The target is a universal stress protein from Actinomycetes, possibly a single domain of it.

Target sequence: MTIVGVDTGSRSLREADHLIHDLVDRLRLPVVACTHLIRGARPHVAVSLEFDGPWSELVDFTAGVAVGADRSGPPDLSAAAVEALAQHRVSGRAVVFPGSGGLTGGVRVGDVLARSPITRFQVIGGPDQPGPDDVLDTRDHLRPEWQAGELVLAVTPAGPGRYAPFEVPNPTPCCADHD

Starting minibinder sequence: MSKKELVDKLQETLNEMEEDVIKGKPPDIKKFKELLKEIEGIDPSVFKYFEQKLKKIEEFINN

Structure prediction before any mutation:
């Protein structure tokens, strides 16, 4: 198992998500990939990736890359890559994870738990926990978060036996239409 | 303001604050805290969720 930090100085979560998809496409392996907010004089977003396989496809000397004790690229970017590496599975939003490609449209809660690393739902705005036959309306955008080694998806009730992700990264036409 | 409208406003304001901190701009924490006060007595799970998010934003900009 290899864990790699990568930093290209992304200025938005959307740019960092795009970077993740590009890197995952290069690897062509099952990946856990997360975004991490980086503090400093120039705040930005770095990423971390975990996979079983060679990491040579990720080496890019214009980007900061960190693997174990190895560092490459511009010093500021490689330092942020080290921070992202250290935060992997500790914090951050998971963008790609095993099973994430199949979590589109409406899916059974039981299938989410069986087919992905998501182990817990944080229910916002309701007293009940999702049962295995309840439906998650993924809205094709799931960003569960790492909380101390546990991958947690915040959800809200969306009708009888139905839930939707609570977080929306930007206003969507659905949310905007009702405000 | 209805509960739904208040939650939507909290989400929108949180998204704006996250974008602001990533771009090195001061987030409007005062606006967010005012919205938190409104939801506090209405729904404790919503309050707790957004309070946790605010703490992360404050830690990010203060350290």

All structures and binding outcomes here are computed rather than measured.

## Candidate 1: N15H, E18D, K53M

In binder helix 1, N15 grazes target P169 and N170, and E18 forms a salt bridge with target R93. In helix 3, K53 pairs with target E145 and E167, close to the like-charged R93.

Owing to these mutations, the predicted complex weakens sharply, and no reliable pose emerges. Methionine cannot form salt bridges and aspartate has less reach than glutamate, so lost charge pairing is a plausible cause.

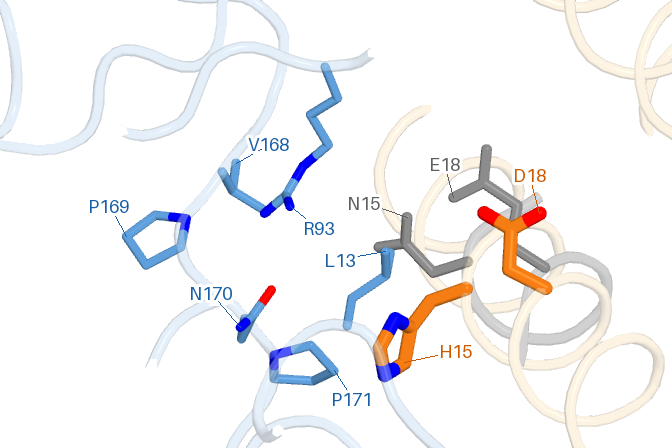
N15H and E18D near target R93, P169 and N170, with old side chains in gray, new ones in orange and target residues in blue. Each close-up shows one of several predicted models, with close polar atoms joined by dashes; the text follows the consensus of the predictions, so the two can differ.

## Candidate 2: D8H, I22V, K53N

Binder D8 has no steady contact, while I22, also in helix 1, nestles against target R11, L13, L37, H44 and V45. K53 holds its salt bridges.

Modelled with the target, this variant is seemingly a much weaker binder, with no dependable placement. Valine may underfill the patch around I22, and asparagine removes the charge at position 53.

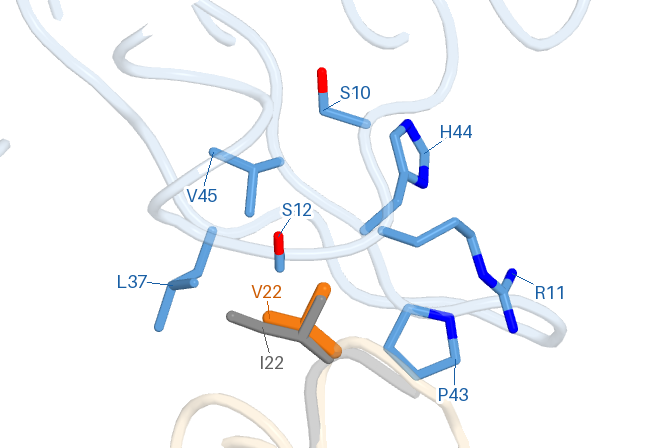
I22V beside target R11, L37, H44 and V45.

## Candidate 3: Y49M, N62Q, N63F

Y49, in binder helix 3, lies against target I124, F166 and E167 and hydrogen-bonds to E167. At the binder's C-terminus, N62 brushes target R39 and N63 makes a backbone hydrogen bond with it.

Predicted affinity turns out far lower, and the pose is uncertain. Methionine lacks both the ring and the hydroxyl of tyrosine, which may matter more than the terminal changes.

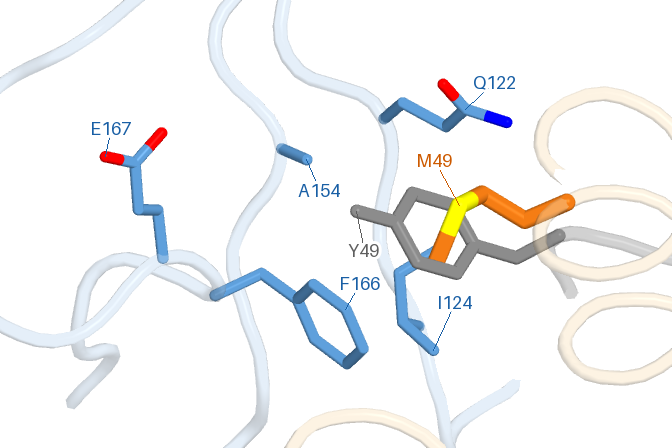
Y49M among target I124, F166 and E167.

## Candidate 4: N15Y, K23D, S45Y

In binder helix 1, N15 lightly touches target P169 and N170, and K23 skims target R11. S45, in helix 3, hydrogen-bonds to the backbone of target G125.

These mutations probably leave the binder holding the target far less tightly, and modelling finds no convincing pose. Tyrosine may be too bulky where a small polar residue sits near the target's loops.

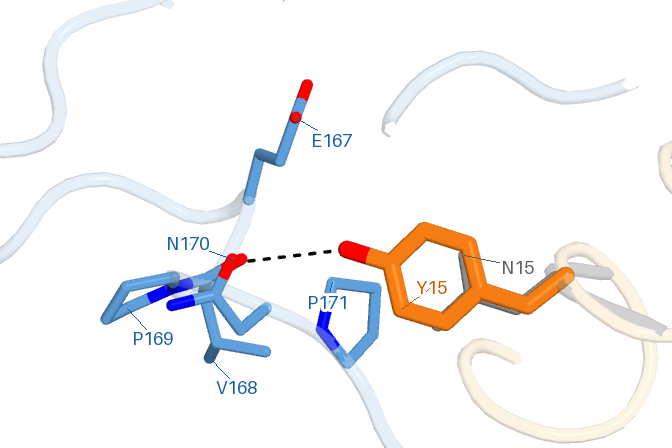
N15Y alongside target P169, N170 and P171.

## Candidate 5: D8Y, E18F, F60I

Binder D8 has no lasting contact, and E18 pairs with target R93. F60, late in helix 3, rests on target L37, I38, R39 and P43, with a backbone hydrogen bond to R39.

The predicted effect on binding is strongly negative, leaving no trustworthy pose. Losing the salt bridge or the broad aromatic face of F60 could each account for this.

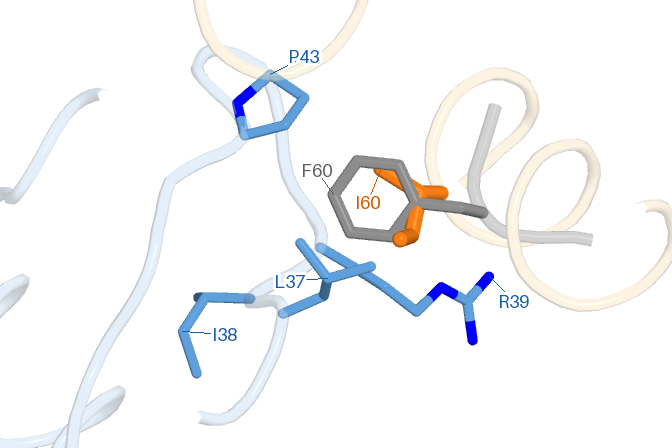
F60I against target L37, I38, R39 and P43.

## Candidate 6: D8A, Q11L, E12Y

All these positions lie in binder helix 1. D8 and E12 have no steady partner, and Q11 hydrogen-bonds to the backbone of target F166.

Introduced together, the mutations improve predicted binding, and this candidate becomes the parent sequence. L11 packs against target F166, Y12 lies along target P171, T172 and P173, and A8 grazes target T172 and A176. Covering the nonpolar phenylalanine and proline rings likely outweighs the lost hydrogen bond.

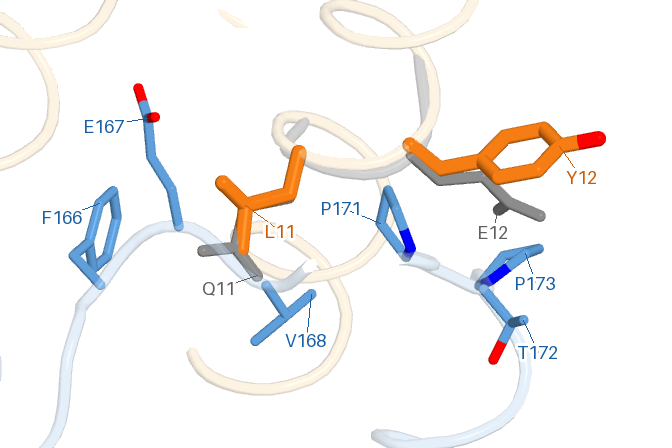
Q11L and E12Y near target F166, P171, T172 and P173.

## Candidate 7: E5L, S45N, F50Y

Binder E5, early in helix 1, leans on target A176. In helix 3, S45 bonds to the backbone of target G125, and F50 sits against target F166.

With these mutations, the modelled complex weakens greatly and has no settled arrangement. Asparagine may not reproduce serine's hydrogen-bond geometry, and tyrosine may bring a hydroxyl into a nonpolar contact.

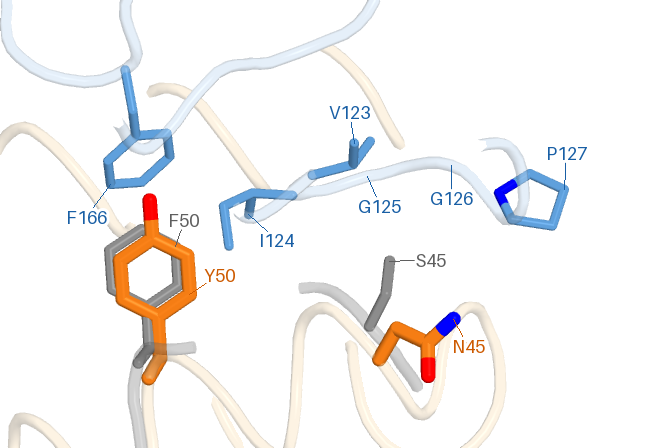
S45N and F50Y near target G125 and F166.

## Candidate 8: L11V, F50R, E59R

Binder L11 and F50 both press on target F166, from different helices. E59, in helix 3, just reaches target R39.

The modelled variant appears to be a far weaker binder and cannot be placed reliably. A shorter side chain at 11 and a charged one at 50 probably cover F166 poorly, while R59 could repel target R39.

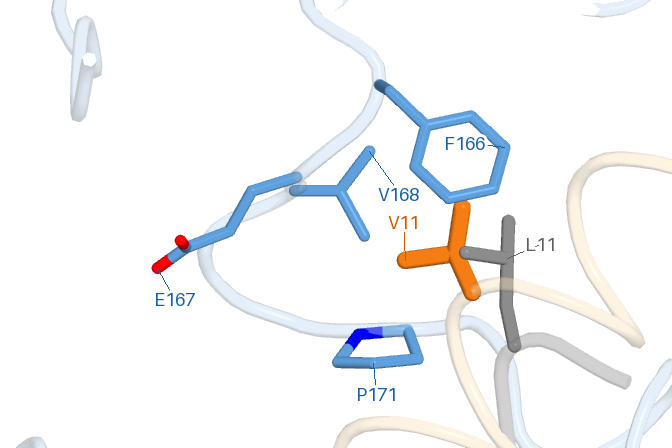
L11V beside target F166.

## Candidate 9: N15S, V46I, F50L

In the parent sequence, N15 rests on target P171, V46 in helix 3 on target I124, and F50 on target F166.

Computed affinity turns out higher, and these mutations are carried forward. I46 reaches target G125 and F166 as well as I124, L50 stays on F166, and S15 has no steady contact. Binder Y49 now also meets target Q122 and A154. Enlarging position 46 while trimming 50 may seat helix 3 more snugly, though neither change is tested alone.

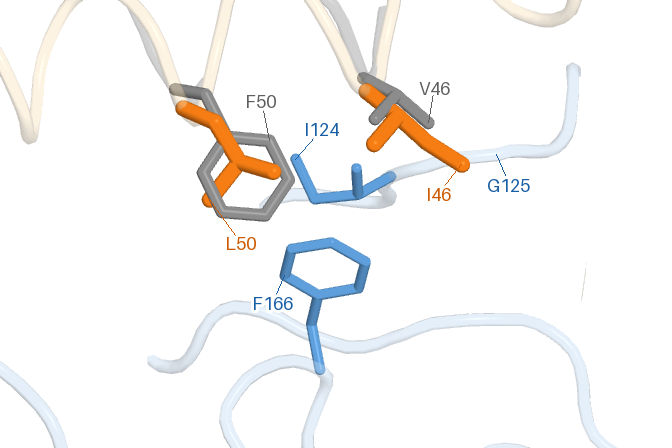
V46I and F50L against target I124, G125 and F166.

## Candidate 10: L11Q, Y12L, E19R

In binder helix 1, L11 packs against target F166, Y12 has no steady contact in this parent's model, and E19 skims target R11, S12 and L13.

The mutations probably leave the binder attached much less tightly, with no credible pose predicted. Returning to glutamine gives up leucine's nonpolar contact, and R19 puts a positive charge near target R11.

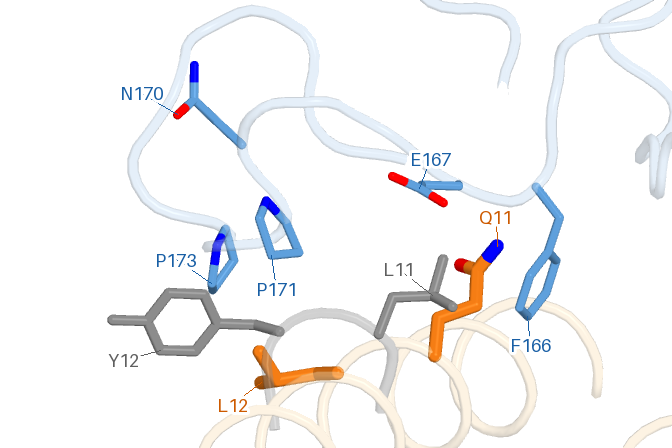
L11Q and Y12L near target F166, P171 and P173.

## Candidate 11: L11A, E18Q, E59L

Binder L11 sits on target F166. E18 pairs with target R93, although the like-charged target E167 is close, and E59 makes a backbone hydrogen bond with target R39.

The computed effect on binding is heavily negative, and the pose is unresolved. Alanine is probably too small to cover F166, and neutral glutamine cannot keep the salt bridge.

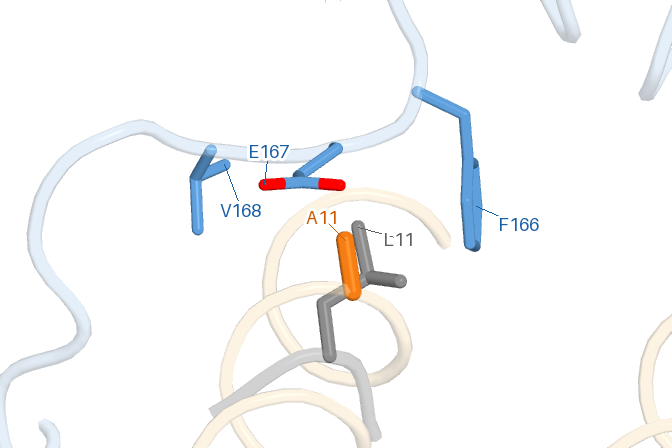
L11A next to target F166.

## Candidate 12: V21I, I22V, N62Q

Binder V21, in helix 1, grazes target P43, while I22 fits against target R11, L13, L37, H44 and V45. N62 brushes target R39.

These mutations impair predicted binding, so the parent sequence stays. V22 keeps R11, H44 and V45 but loses L13 and L37. I21 only skims L37 and P43, Q62 still brushes R39, and binder A8 settles on target A176. These light or distant contacts apparently do not make up for the thinner hydrophobic packing at 22.

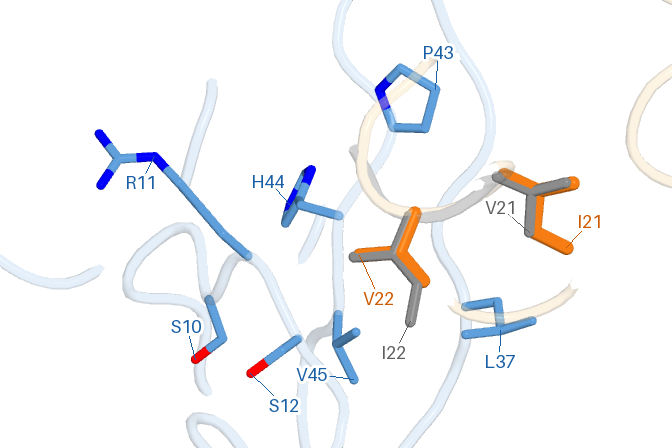
I22V and V21I near target L37, P43, H44 and V45.

## Candidate 13: E18Q, Y49W, N63V

Binder E18 pairs with target R93, and N63 lightly touches target R39. Y49 lies against target Q122, I124, A154, F166 and E167, hydrogen-bonding to the last.

Owing to these mutations, the predicted complex weakens substantially. Q18 has no steady contact, and V63 still grazes R39. W49 keeps most of the packing but loses Q122 and the hydrogen bond, while binder L50 leaves target F166 and K53 no longer sits near R93. The lost polar bonds probably matter, and the larger ring may displace helix 3.

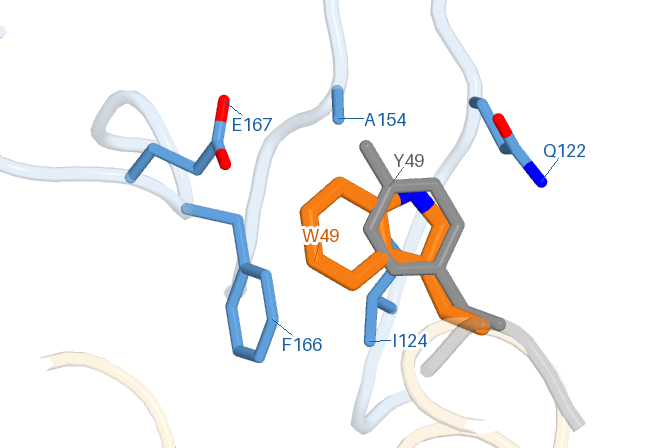
Y49W among target Q122, I124, A154, F166 and E167.

## Candidate 14: K9M, V21A, E59D

Binder K9, in helix 1, has no steady partner. V21 grazes target P43, and E59 makes a backbone hydrogen bond with target R39.

In the modelled complex, this variant is seemingly a stronger binder, and it becomes the parent sequence. M9 packs against target P173, and binder E18 gains contact with target L13. A21 and D59 only brush P43 and R39, respectively. Methionine plausibly helps by extending the nonpolar cover of the proline-rich loop, but its share cannot be separated.

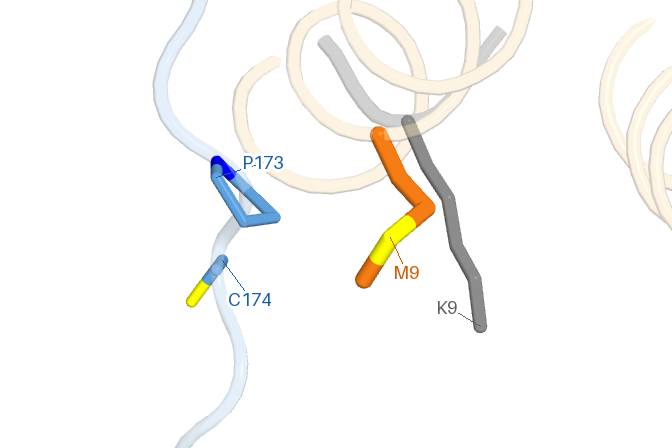
K9M beside target P173 and C174.

## Candidate 15: L11H, Y12K, I57L

Binder L11 now rests on target F166 and P171, and Y12 on target P171 and P173. I57, in helix 3, has no steady target contact.

Predicted affinity turns out much lower. H11 hydrogen-bonds to the F166 backbone and packs against F166 and V168, but K12 and L57 find no steady partner. Binder M9, S15 and E18 lose their packing on target P173, P171 and L13, respectively. The polar replacements seem to loosen helix 1 from the prolines, at a cost the new hydrogen bond does not repay.

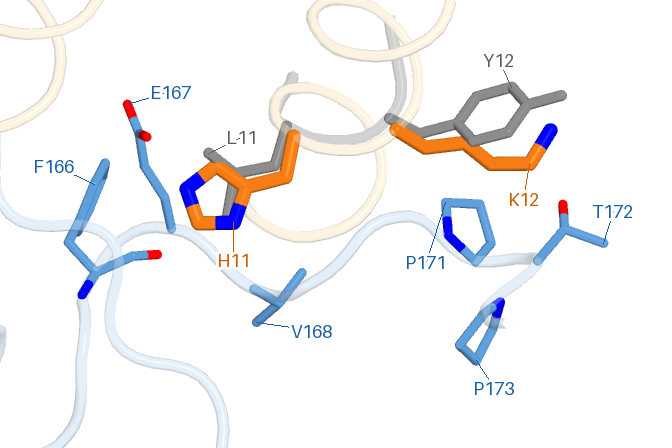
L11H and Y12K near target F166, V168, P171 and P173.

## Candidate 16: E18D, S45G, L50V

Binder E18 touches target L13 and pairs with target R93. S45 bonds to the backbone of target G125, and L50 lies on target F166.

These mutations probably leave the binder gripping far less tightly, and no firm pose is predicted. Each shortens an interface side chain, so R93 and F166 may fall out of reach, while glycine offers no hydroxyl and may destabilize the helix.

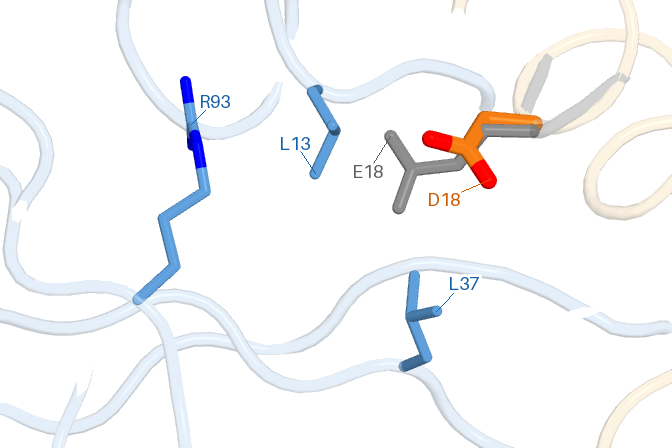
E18D near target L13, L37 and R93.

## What the target favors

Candidate 14 is the best design overall, with a confidently modelled interface and far better predicted binding than the start. It carries D8A, K9M, Q11L, E12Y, N15S, V21A, V46I, F50L and E59D.

Final sequence: MSKKELVAMLLYTLSEMEEDAIKGKPPDIKKFKELLKEIEGIDPSIFKYLEQKLKKIEDFINN

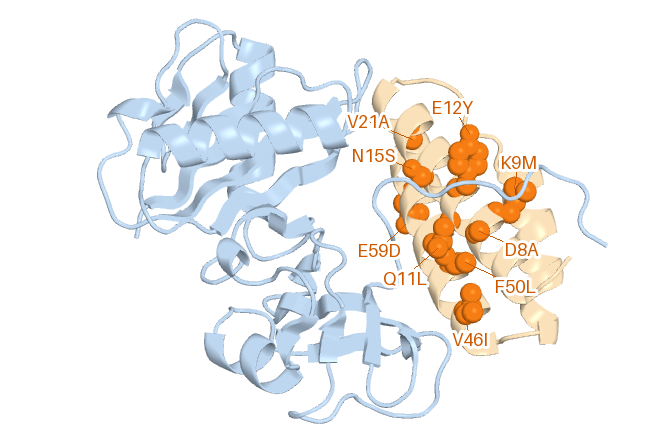
The final complex, with the target in pale blue, the binder in pale orange and the side chains that differ from the start as orange spheres.

Because mutations always come in groups, preferences at single positions are inferences. The predictions favor nonpolar cover of target F166 by binder V7, L11, I46 and L50, and of the target's P171–P173 loop by M9, L11 and Y12, with a small serine at 15. Binder I22 and F60 supply further packing around target L37, apparently suited by a full-length isoleucine and an aromatic ring.

The favored polar contacts are binder E18 with target R93, K53 with target E145 and E167, and S45 with the target G125 backbone. Tyrosine suits position 49, where it both packs and hydrogen-bonds to target E167.

The predictions argue against shortening or neutralizing E18, removing the charge of K53, and replacing S45, Y49 or F60. They also disfavor smaller or polar residues at 11, valine at 22, rings at 15, and polar or undersized side chains at 50.